The surface covered by our binder was a broad, mostly helical stretch of a hemoglobin from Cytophagales. It ran from a patch of leucines, valines and aromatic rings, along a helix bearing several lysines, to acidic side chains near the amino terminus.

The target had this sequence: MTPKQIELIEDSWDFILMNTDEAGIIFYKRLFELNPALRPLFKEDIKSQAQKLVSLITFAVHKLNNFNEIVSDVKALGLRHKGYKVKPEYYITVAEALLWTLESGLGNEWNEEVKEAWIKLYETLSKIMLEAYNS

We began with this helical minibinder of 82 residues: MSLSELFALLFGQDDEDMEAIFEAYRRDFSDLDDEDREEFERLLDAFQRALRGGDESDIEEAFVELNDAVKRMVRKLRRRRR

Computed backbone of the complex, before any changes:
């Protein structure tokens, strides 16, 4: 990720946090619209889960400038959730729901550069977690 | 692998995952002023006590308070870097 991409993610996420009260709810509603089969994978109340999602994204954004630390932290989280059976198409659906949520929350602040930065972050986190699972 | 682990980590976290995330902030929050560090430690301790008590309503309340404070503190640290 470039310094510009990091700045775009930080600024756009700050905007979301200040101006969009329910980004996590928006995400889960969209996710289940795109693929209703995903709903049974989430056992907790969706409101509670949405708050935790926002907290996780906030943490990832916080760590962008100290990436060696994020690798260790993400790997530790990854090891606790072994055993979930998730089809490859769910990965794509998750990305689509995330980008839709960001677009909805950012409005006129959403553009191709911001979108590309968030896609890069999603791909980077996905790669780190895959490496943690395989180790 | 484990798109399932990515999925769970990004989108299916439980209270233990959140505690681990907040603990990871502790190192970075050493750069905050004394008032903010004391607030963070107090709220983290309250969340941890709520987890031990097991009452879902208490856990959620403590989580929301800690999470809101962390959002403010992260923005403070970011602005100091710039």
């Amino acid at each position: 990720m470039t310094p510009k991409q990091i700045e775009l993610i930080e600024d756009s996420w700050d905007f979301i946090l200040m101006n969009t009260d329910e980004a996590g709810i928006i995400f889960y509603k969209r996710l289940f619209e795109l693929n209703p089969a995903l709903r049974p994978l989430f056992k907790e109340d969706i409101k509670s889960q949405a708050q935790k999602l926002v907290s996780l994204i906030t943490f990832a954004v916080h760590k962008l400038n100290n990436f060696n630390e994020i690798v260790s932290d993400v790997k530790a989280l990854g090891l606790r959730h072994k055993g979930y059976k998730v089809k490859p198409e769910y990965y794509i659906t998750v990305a689509e729901a995330l980008l839709w949520t960001l677009e909805s929350g950012l409005g006129n602040e959403w553009n191709e550069e911001v979108k590309e930065a968030w896609i890069k972050l999603y791909e980077t986190l996905s790669k780190i977690m895959l490496e943690a699972y395989n180790s | 692998m484990s798109l399932s682990e990515l999925f769970a980590l990004l989108f299916g976290q439980d209270d233990e995952d959140m505690e681990a995330i907040f603990e990871a902030y502790r190192r970075d929050f050493s750069d905050l002023d004394d008032e903010d560090r004391e607030e963070f430690e107090r709220l983290l301790d309250a969340f941890q006590r709520a987890l031990r008590g097991g009452d879902e309503s208490d856990i959620e309340e403590a989580f929301v308070e800690l999470n809101d404070a962390v959002k403010r503190m992260v923005r403070k640290l970011r602005r100091r870097r710039r």

All structures and changes in binding were predicted by computation, and none was confirmed by measurement. A script chose the substitutions, and each candidate was built on and compared with the best design so far, which we called the reference.

## Candidate 1: the amino terminus

Upon Met1Ser/Ser4Asn, the complex was predicted to form more readily. The binder's Met1 had rested against target Leu130 and Tyr133, whereas serine found no lasting partner. Asn4 kept the contact with target Val86, added Lys85 and hydrogen-bonded to the Val86 backbone. The longer amide may have anchored the first helix, although neither substitution was tested alone. Both were carried forward in the new reference.

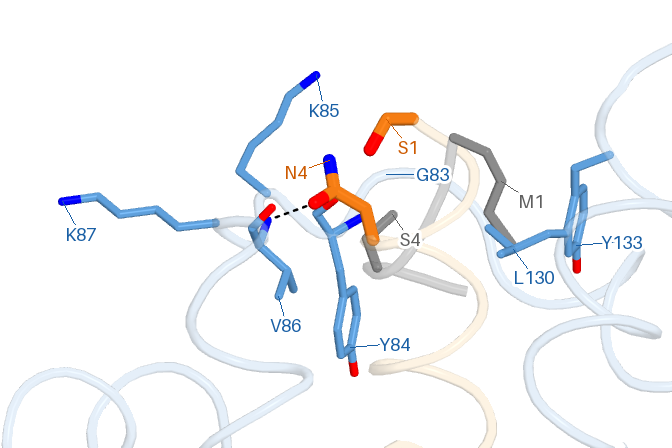
Met1Ser/Ser4Asn, with old side chains in gray, new ones in orange, and target residues including Lys85, Val86, Leu130 and Tyr133 in blue. Only one of the repeated predictions is pictured each time, with dashes for its possible hydrogen bonds; the discussion ignores those that don't recur across predictions.

## Candidate 2: the second helix

Under Tyr25Ser/Arg27Lys, predicted binding was severely impaired. The binder's Tyr25 had lain against target Phe59 and His62 and hydrogen-bonded to the Phe59 backbone; serine merely touched Phe59. Lys27 met target Glu69 but lacked arginine's salt bridges to Glu69 and Asp73. The missing ring was a plausible cause, since serine offers neither its surface nor its reach.

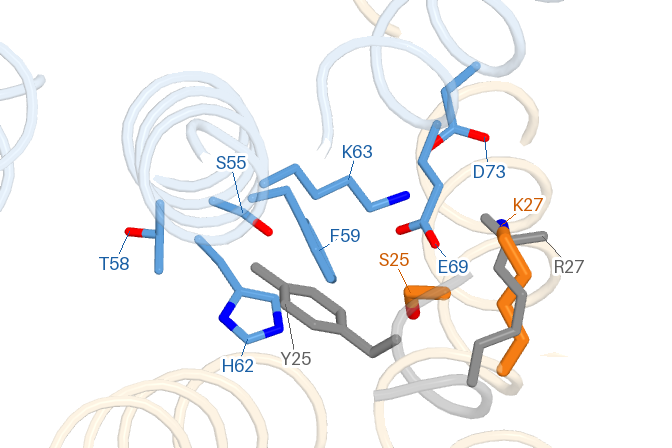
Tyr25Ser/Arg27Lys beside target Phe59, His62, Glu69 and Asp73.

## Candidate 3: a proline and a charge reversal

With Leu6Pro/Arg27Glu, modelled engagement of the target was comparable to the reference. Binder position 6 exchanged target Tyr91, Ser126 and Met129 for Tyr133, while Glu27 gave up both salt bridges. The contacts did not explain why this cost so little, though proline is often tolerated near the start of a helix. We kept the reference.

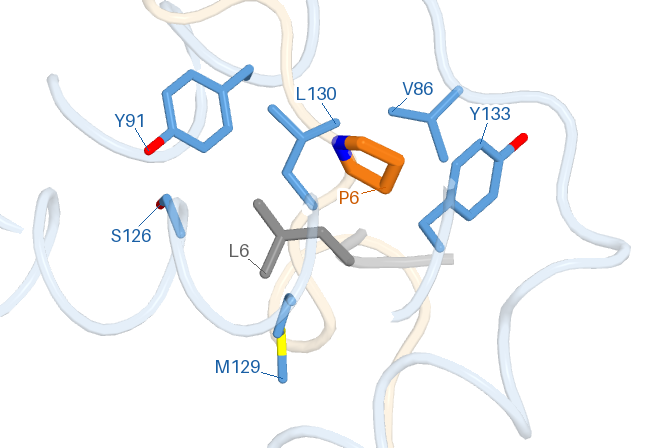
Leu6Pro among target Tyr91, Ser126, Met129 and Tyr133.

## Candidate 4: two conservative exchanges

The call for Leu3Ile/Arg27Lys was that predicted binding stayed flat. Like leucine, the binder's Ile3 touched target Tyr91 and Leu130, but it traded Pro88 for Val86. Lys27 retained a salt bridge to target Glu69. Neither substitution was kept, but the tolerance of lysine here suggested that Tyr25Ser had done most of the damage in candidate 2.

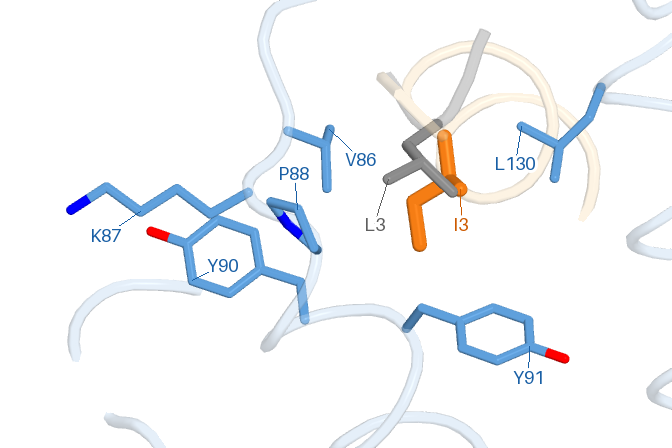
Leu3Ile with target Val86, Pro88, Tyr91 and Leu130.

## Candidate 5: two leucines

Placed in the reference, Ile21Leu/Asn67Leu appeared favorable to predicted binding. The binder's Leu21 stayed on target Leu56 and Phe59 while letting go of Leu77, and Leu67 replaced a hydrogen bond to target Ser55 with simple packing. Elsewhere, binder Glu5 picked up target Gly78 and Met129. Leucine suits a helix better than either isoleucine or asparagine, so either position might have contributed. This candidate became the reference.

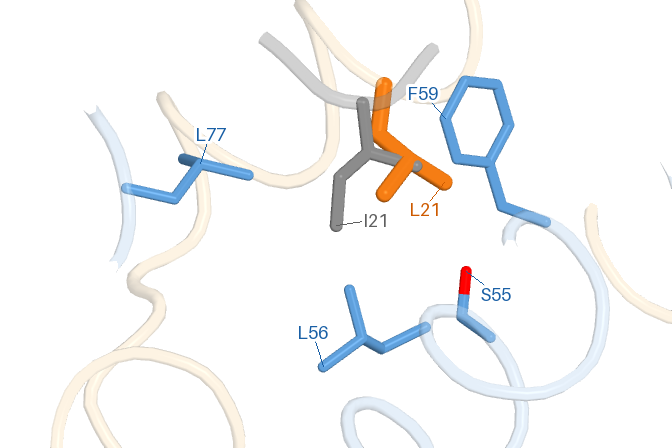
Ile21Leu near target Ser55, Leu56, Phe59 and Leu77.

## Candidate 6: two aspartates

In our computational screen, Asp17Tyr/Asp28Glu was predicted to weaken binding greatly. The binder's Tyr17 spread over target Leu77, Arg80 and His81 and hydrogen-bonded to the Leu77 backbone, but aspartate's salt bridge to Arg80 was gone. Glu28 preserved the links to target His62 and Lys63 while bringing its negative charge close to Glu69. Poorer charge pairing may have outweighed the added packing.

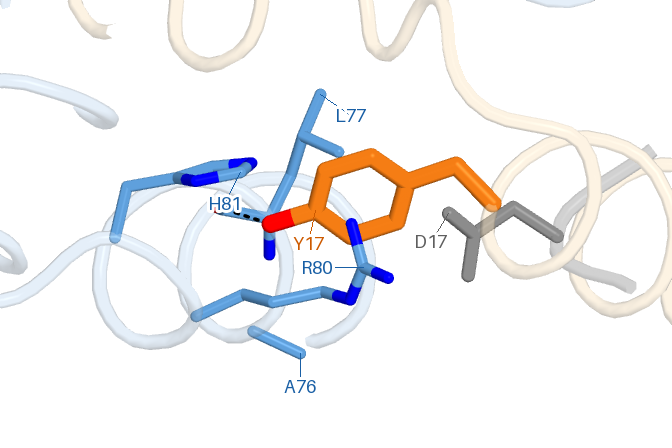
Asp17Tyr beside target Leu77, Arg80 and His81.

## Candidate 7: hydrophobic size

Upon Leu10Phe/Phe63Met, the modelled complex formed less readily. The binder's Leu10 had only grazed target Leu53, Leu56, Val94 and Tyr122, whereas phenylalanine leaned on Tyr91 and Ser126. Met63 kept the contacts with target Gln51 and Lys52. Binder Ser2, Leu3 and Glu5 each lost a partner, so the bulkier ring may have nudged the first helix.

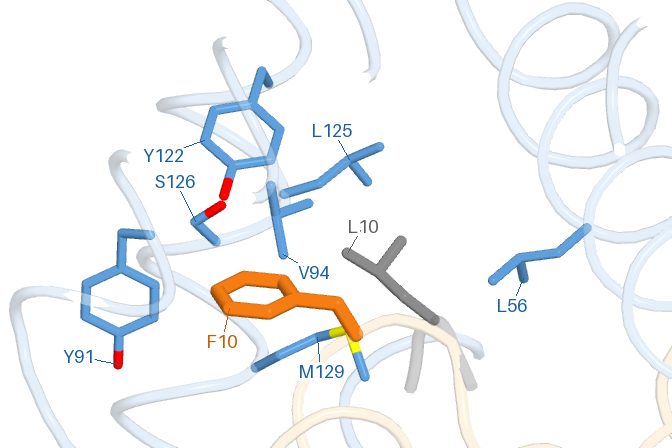
Leu10Phe among target Leu56, Tyr91, Val94 and Ser126.

## Candidate 8: the loop and second helix

Under Gln13Asn/Ala24Trp, computed binding was impaired. In the binder's loop, Gln13 had reached target Leu77, but the shorter asparagine only brushed Gln49, Lys52 and Leu56. Trp24 kept alanine's contact with target Phe59 and added Asp73. Either the shortened side chain or the large new ring could have been responsible.

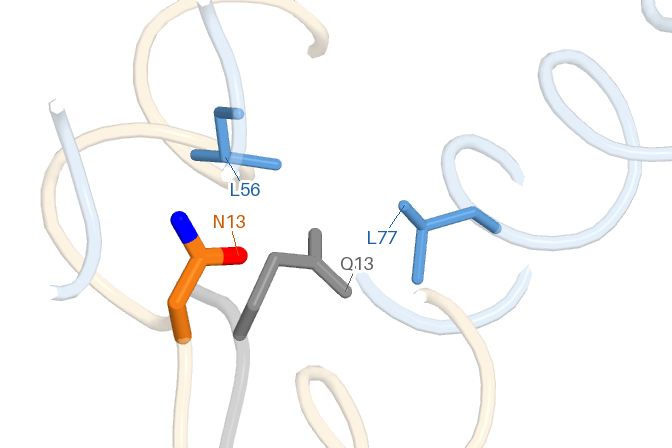
Gln13Asn with target Leu56 and Leu77.

## Candidate 9: opposite ends of the chain

The predicted effect of Glu5Ile/Arg78His was sharply reduced engagement of the target. The binder's Ile5 held on to target Met129 and Tyr133 but lost Gly78 and Leu79. In the fourth helix, His78 still touched target Glu10 but lacked arginine's salt bridge to target Asp14. Being shorter and mostly uncharged, histidine probably suited this acidic patch poorly, though the two effects could not be separated.

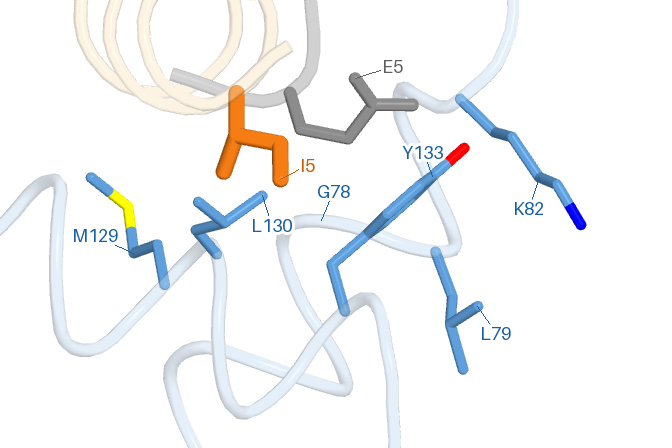
Glu5Ile near target Gly78, Leu79, Met129 and Tyr133.

## Candidate 10: a hydroxyl and a valine

For Phe11Tyr/Leu21Val, the prediction was that binding went down. The binder's Phe11 had nestled among target Phe27, Tyr28, Phe42, Leu53 and Val94. Tyrosine sat instead against Leu38, Leu41, Phe42 and Val86, perhaps because its hydroxyl was costly to bury in the original pocket. Meanwhile, the smaller Val21 reached target Phe59 but no longer Leu56.

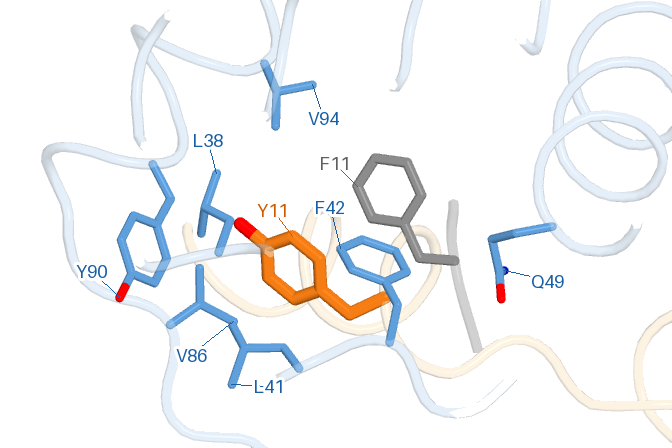
Phe11Tyr among target Leu38, Leu41, Phe42, Val86 and Val94.

## Candidate 11: small polar side chains

Gln13Ser/Leu21Thr seemed unfavorable to binding in the model. The binder's Ser13 lost target Leu77 and made only glancing contacts, while Thr21, like valine, kept target Phe59 without Leu56. Isoleucine, valine and threonine all branch next to the backbone, and each appeared in a design ranked below its leucine counterpart. That suggested a preference for leucine, although a second substitution was always present.

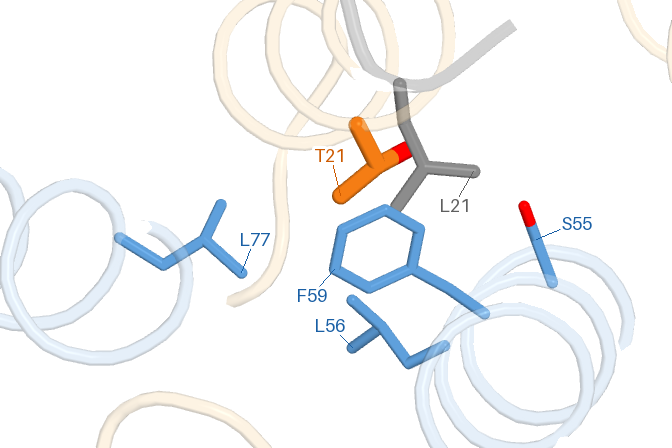
Leu21Thr beside target Ser55, Leu56, Phe59 and Leu77.

## Candidate 12: charge on the first helix

Our screen predicted that Glu5Gln/Leu9Lys would weaken binding. The binder's Leu9 had been surrounded by target Leu56, Val74, Leu77, Leu125 and Met129. Lysine left that cluster and hydrogen-bonded to target Tyr84, Gln5 made no lasting contact, and the binder shifted on the target. The cost of burying a charge among those greasy side chains was a likely explanation.

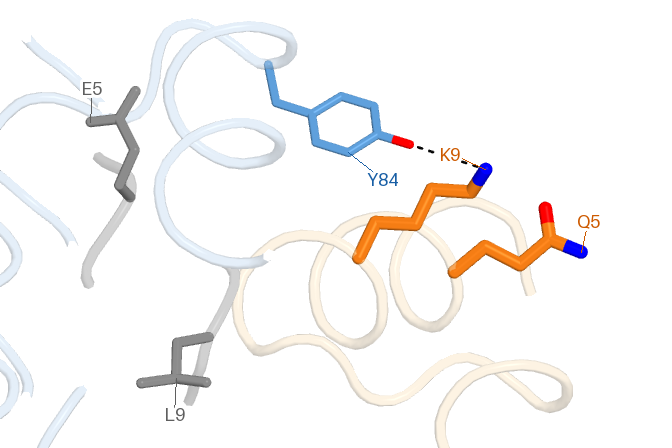
Glu5Gln/Leu9Lys near target Tyr84, with the old binder overlaid on the new pose.

## Candidate 13: an arginine and an alanine

Upon Phe7Arg/Val64Ala, the complex was expected to form less readily. The binder's Phe7 had fitted against target Leu38, Tyr84, Val86, Tyr90 and Val94; arginine found no stable partner, and the binder changed position. Residue 64 only skimmed target Gln51 before and after, so the loss of the aromatic ring was the more probable cause.

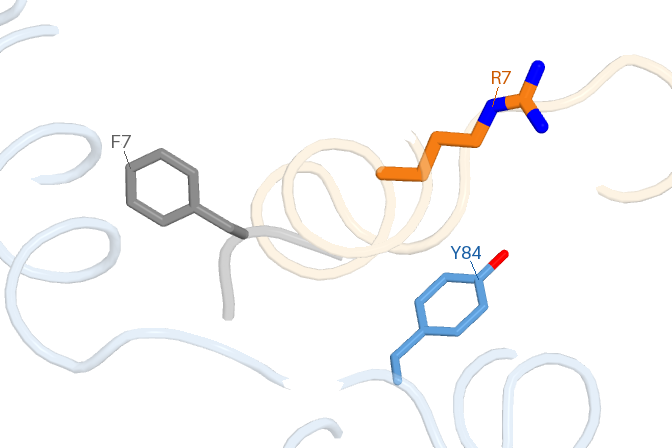
Phe7Arg near target Tyr84, with the old binder superimposed on the new pose.

## Candidate 14: the second and fourth helices

Under Asp15Met/Lys71Arg, predicted binding was greatly impaired. The binder's Asp15 had formed a salt bridge with target Lys52, which neutral methionine could only lie against. Arg71 touched target Leu17 just as lysine had. This pointed toward the lost charge pair, although contacts also disappeared at the start of the binder's first helix.

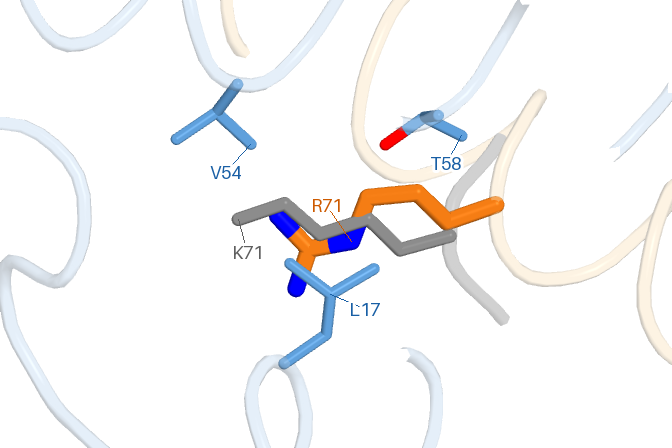
Lys71Arg with target Leu17, Val54 and Thr58.

## Candidate 15: a tryptophan and a glutamate

With Phe11Trp/Arg75Glu, modelled engagement fell far below the reference. Of phenylalanine's packing partners, the binder's Trp11 retained only target Val94, while its backbone hydrogen-bonded to Tyr28 instead of Gln49. Glu75 lost arginine's contacts with target Asp14 and Met18. Tryptophan may have been too large for the pocket, and glutamate may have been repelled by the acidic patch.

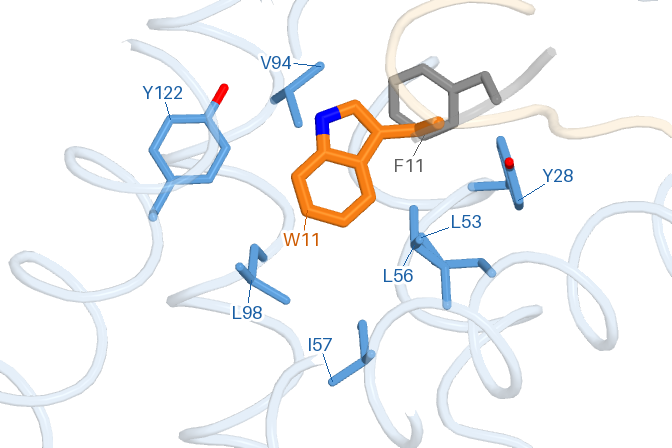
Phe11Trp among target Tyr28, Leu53, Leu56 and Val94.

## Candidate 16: positions 5 and 7

The call for Glu5Ser/Phe7Arg was that predicted binding went down. The binder shifted, with Ser5 meeting target Tyr84 and Val86 and hydrogen-bonding to the Lys85 backbone, away from glutamate's former partners. Arg7 bonded to the backbone of target Leu41, but these new links apparently did not replace phenylalanine's packing. Both candidates carrying Phe7Arg thus moved and ranked lower, strengthening the case for the ring.

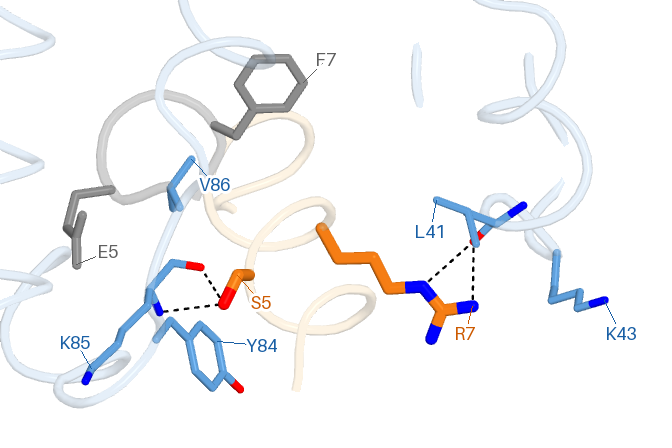
Glu5Ser/Phe7Arg near target Leu41, Tyr84, Lys85 and Val86, with the old binder overlaid on the new pose.

## What the predictions favored

The best design overall was candidate 5, which carried Met1Ser/Ser4Asn/Ile21Leu/Asn67Leu. It was predicted to bind far better than the start, and its interface was modelled with confidence.

Its sequence was: SSLNELFALLFGQDDEDMEALFEAYRRDFSDLDDEDREEFERLLDAFQRALRGGDESDIEEAFVELLDAVKRMVRKLRRRRR

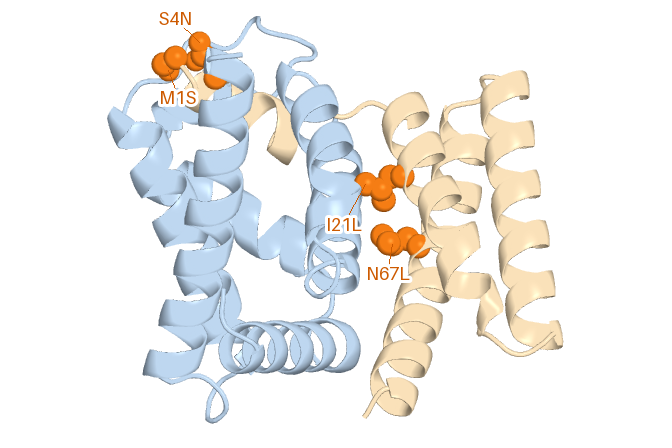
The whole final complex, with the target in pale blue, the binder in pale orange and the side chains of Met1Ser/Ser4Asn/Ile21Leu/Asn67Leu as orange spheres.

Because substitutions came in pairs, preferences at single positions remained inferences. On the binder's first helix, the predictions favored well-fitted hydrophobic side chains: phenylalanine at 7 and 11 and leucine at 9 and 10, with Asn4 hydrogen-bonding to the target's backbone. Around target Leu56, Phe59 and His62, they favored the binder's Leu21 and Tyr25, with Leu67 against target Ser55.

Beyond that core, they favored complementary charges: binder Asp15, Asp17 and Asp28 facing target Lys52, Arg80 and Lys63, respectively, and binder Arg75 and Arg78 near target Asp14. Binder positions 3, 6 and 27 tolerated the changes tried. The things to avoid, by these predictions, were charges in the hydrophobic clusters, larger rings at 10 or 11, smaller side chains at 13, 21 or 25, and trading the salt bridges at 15 or 17 for packing.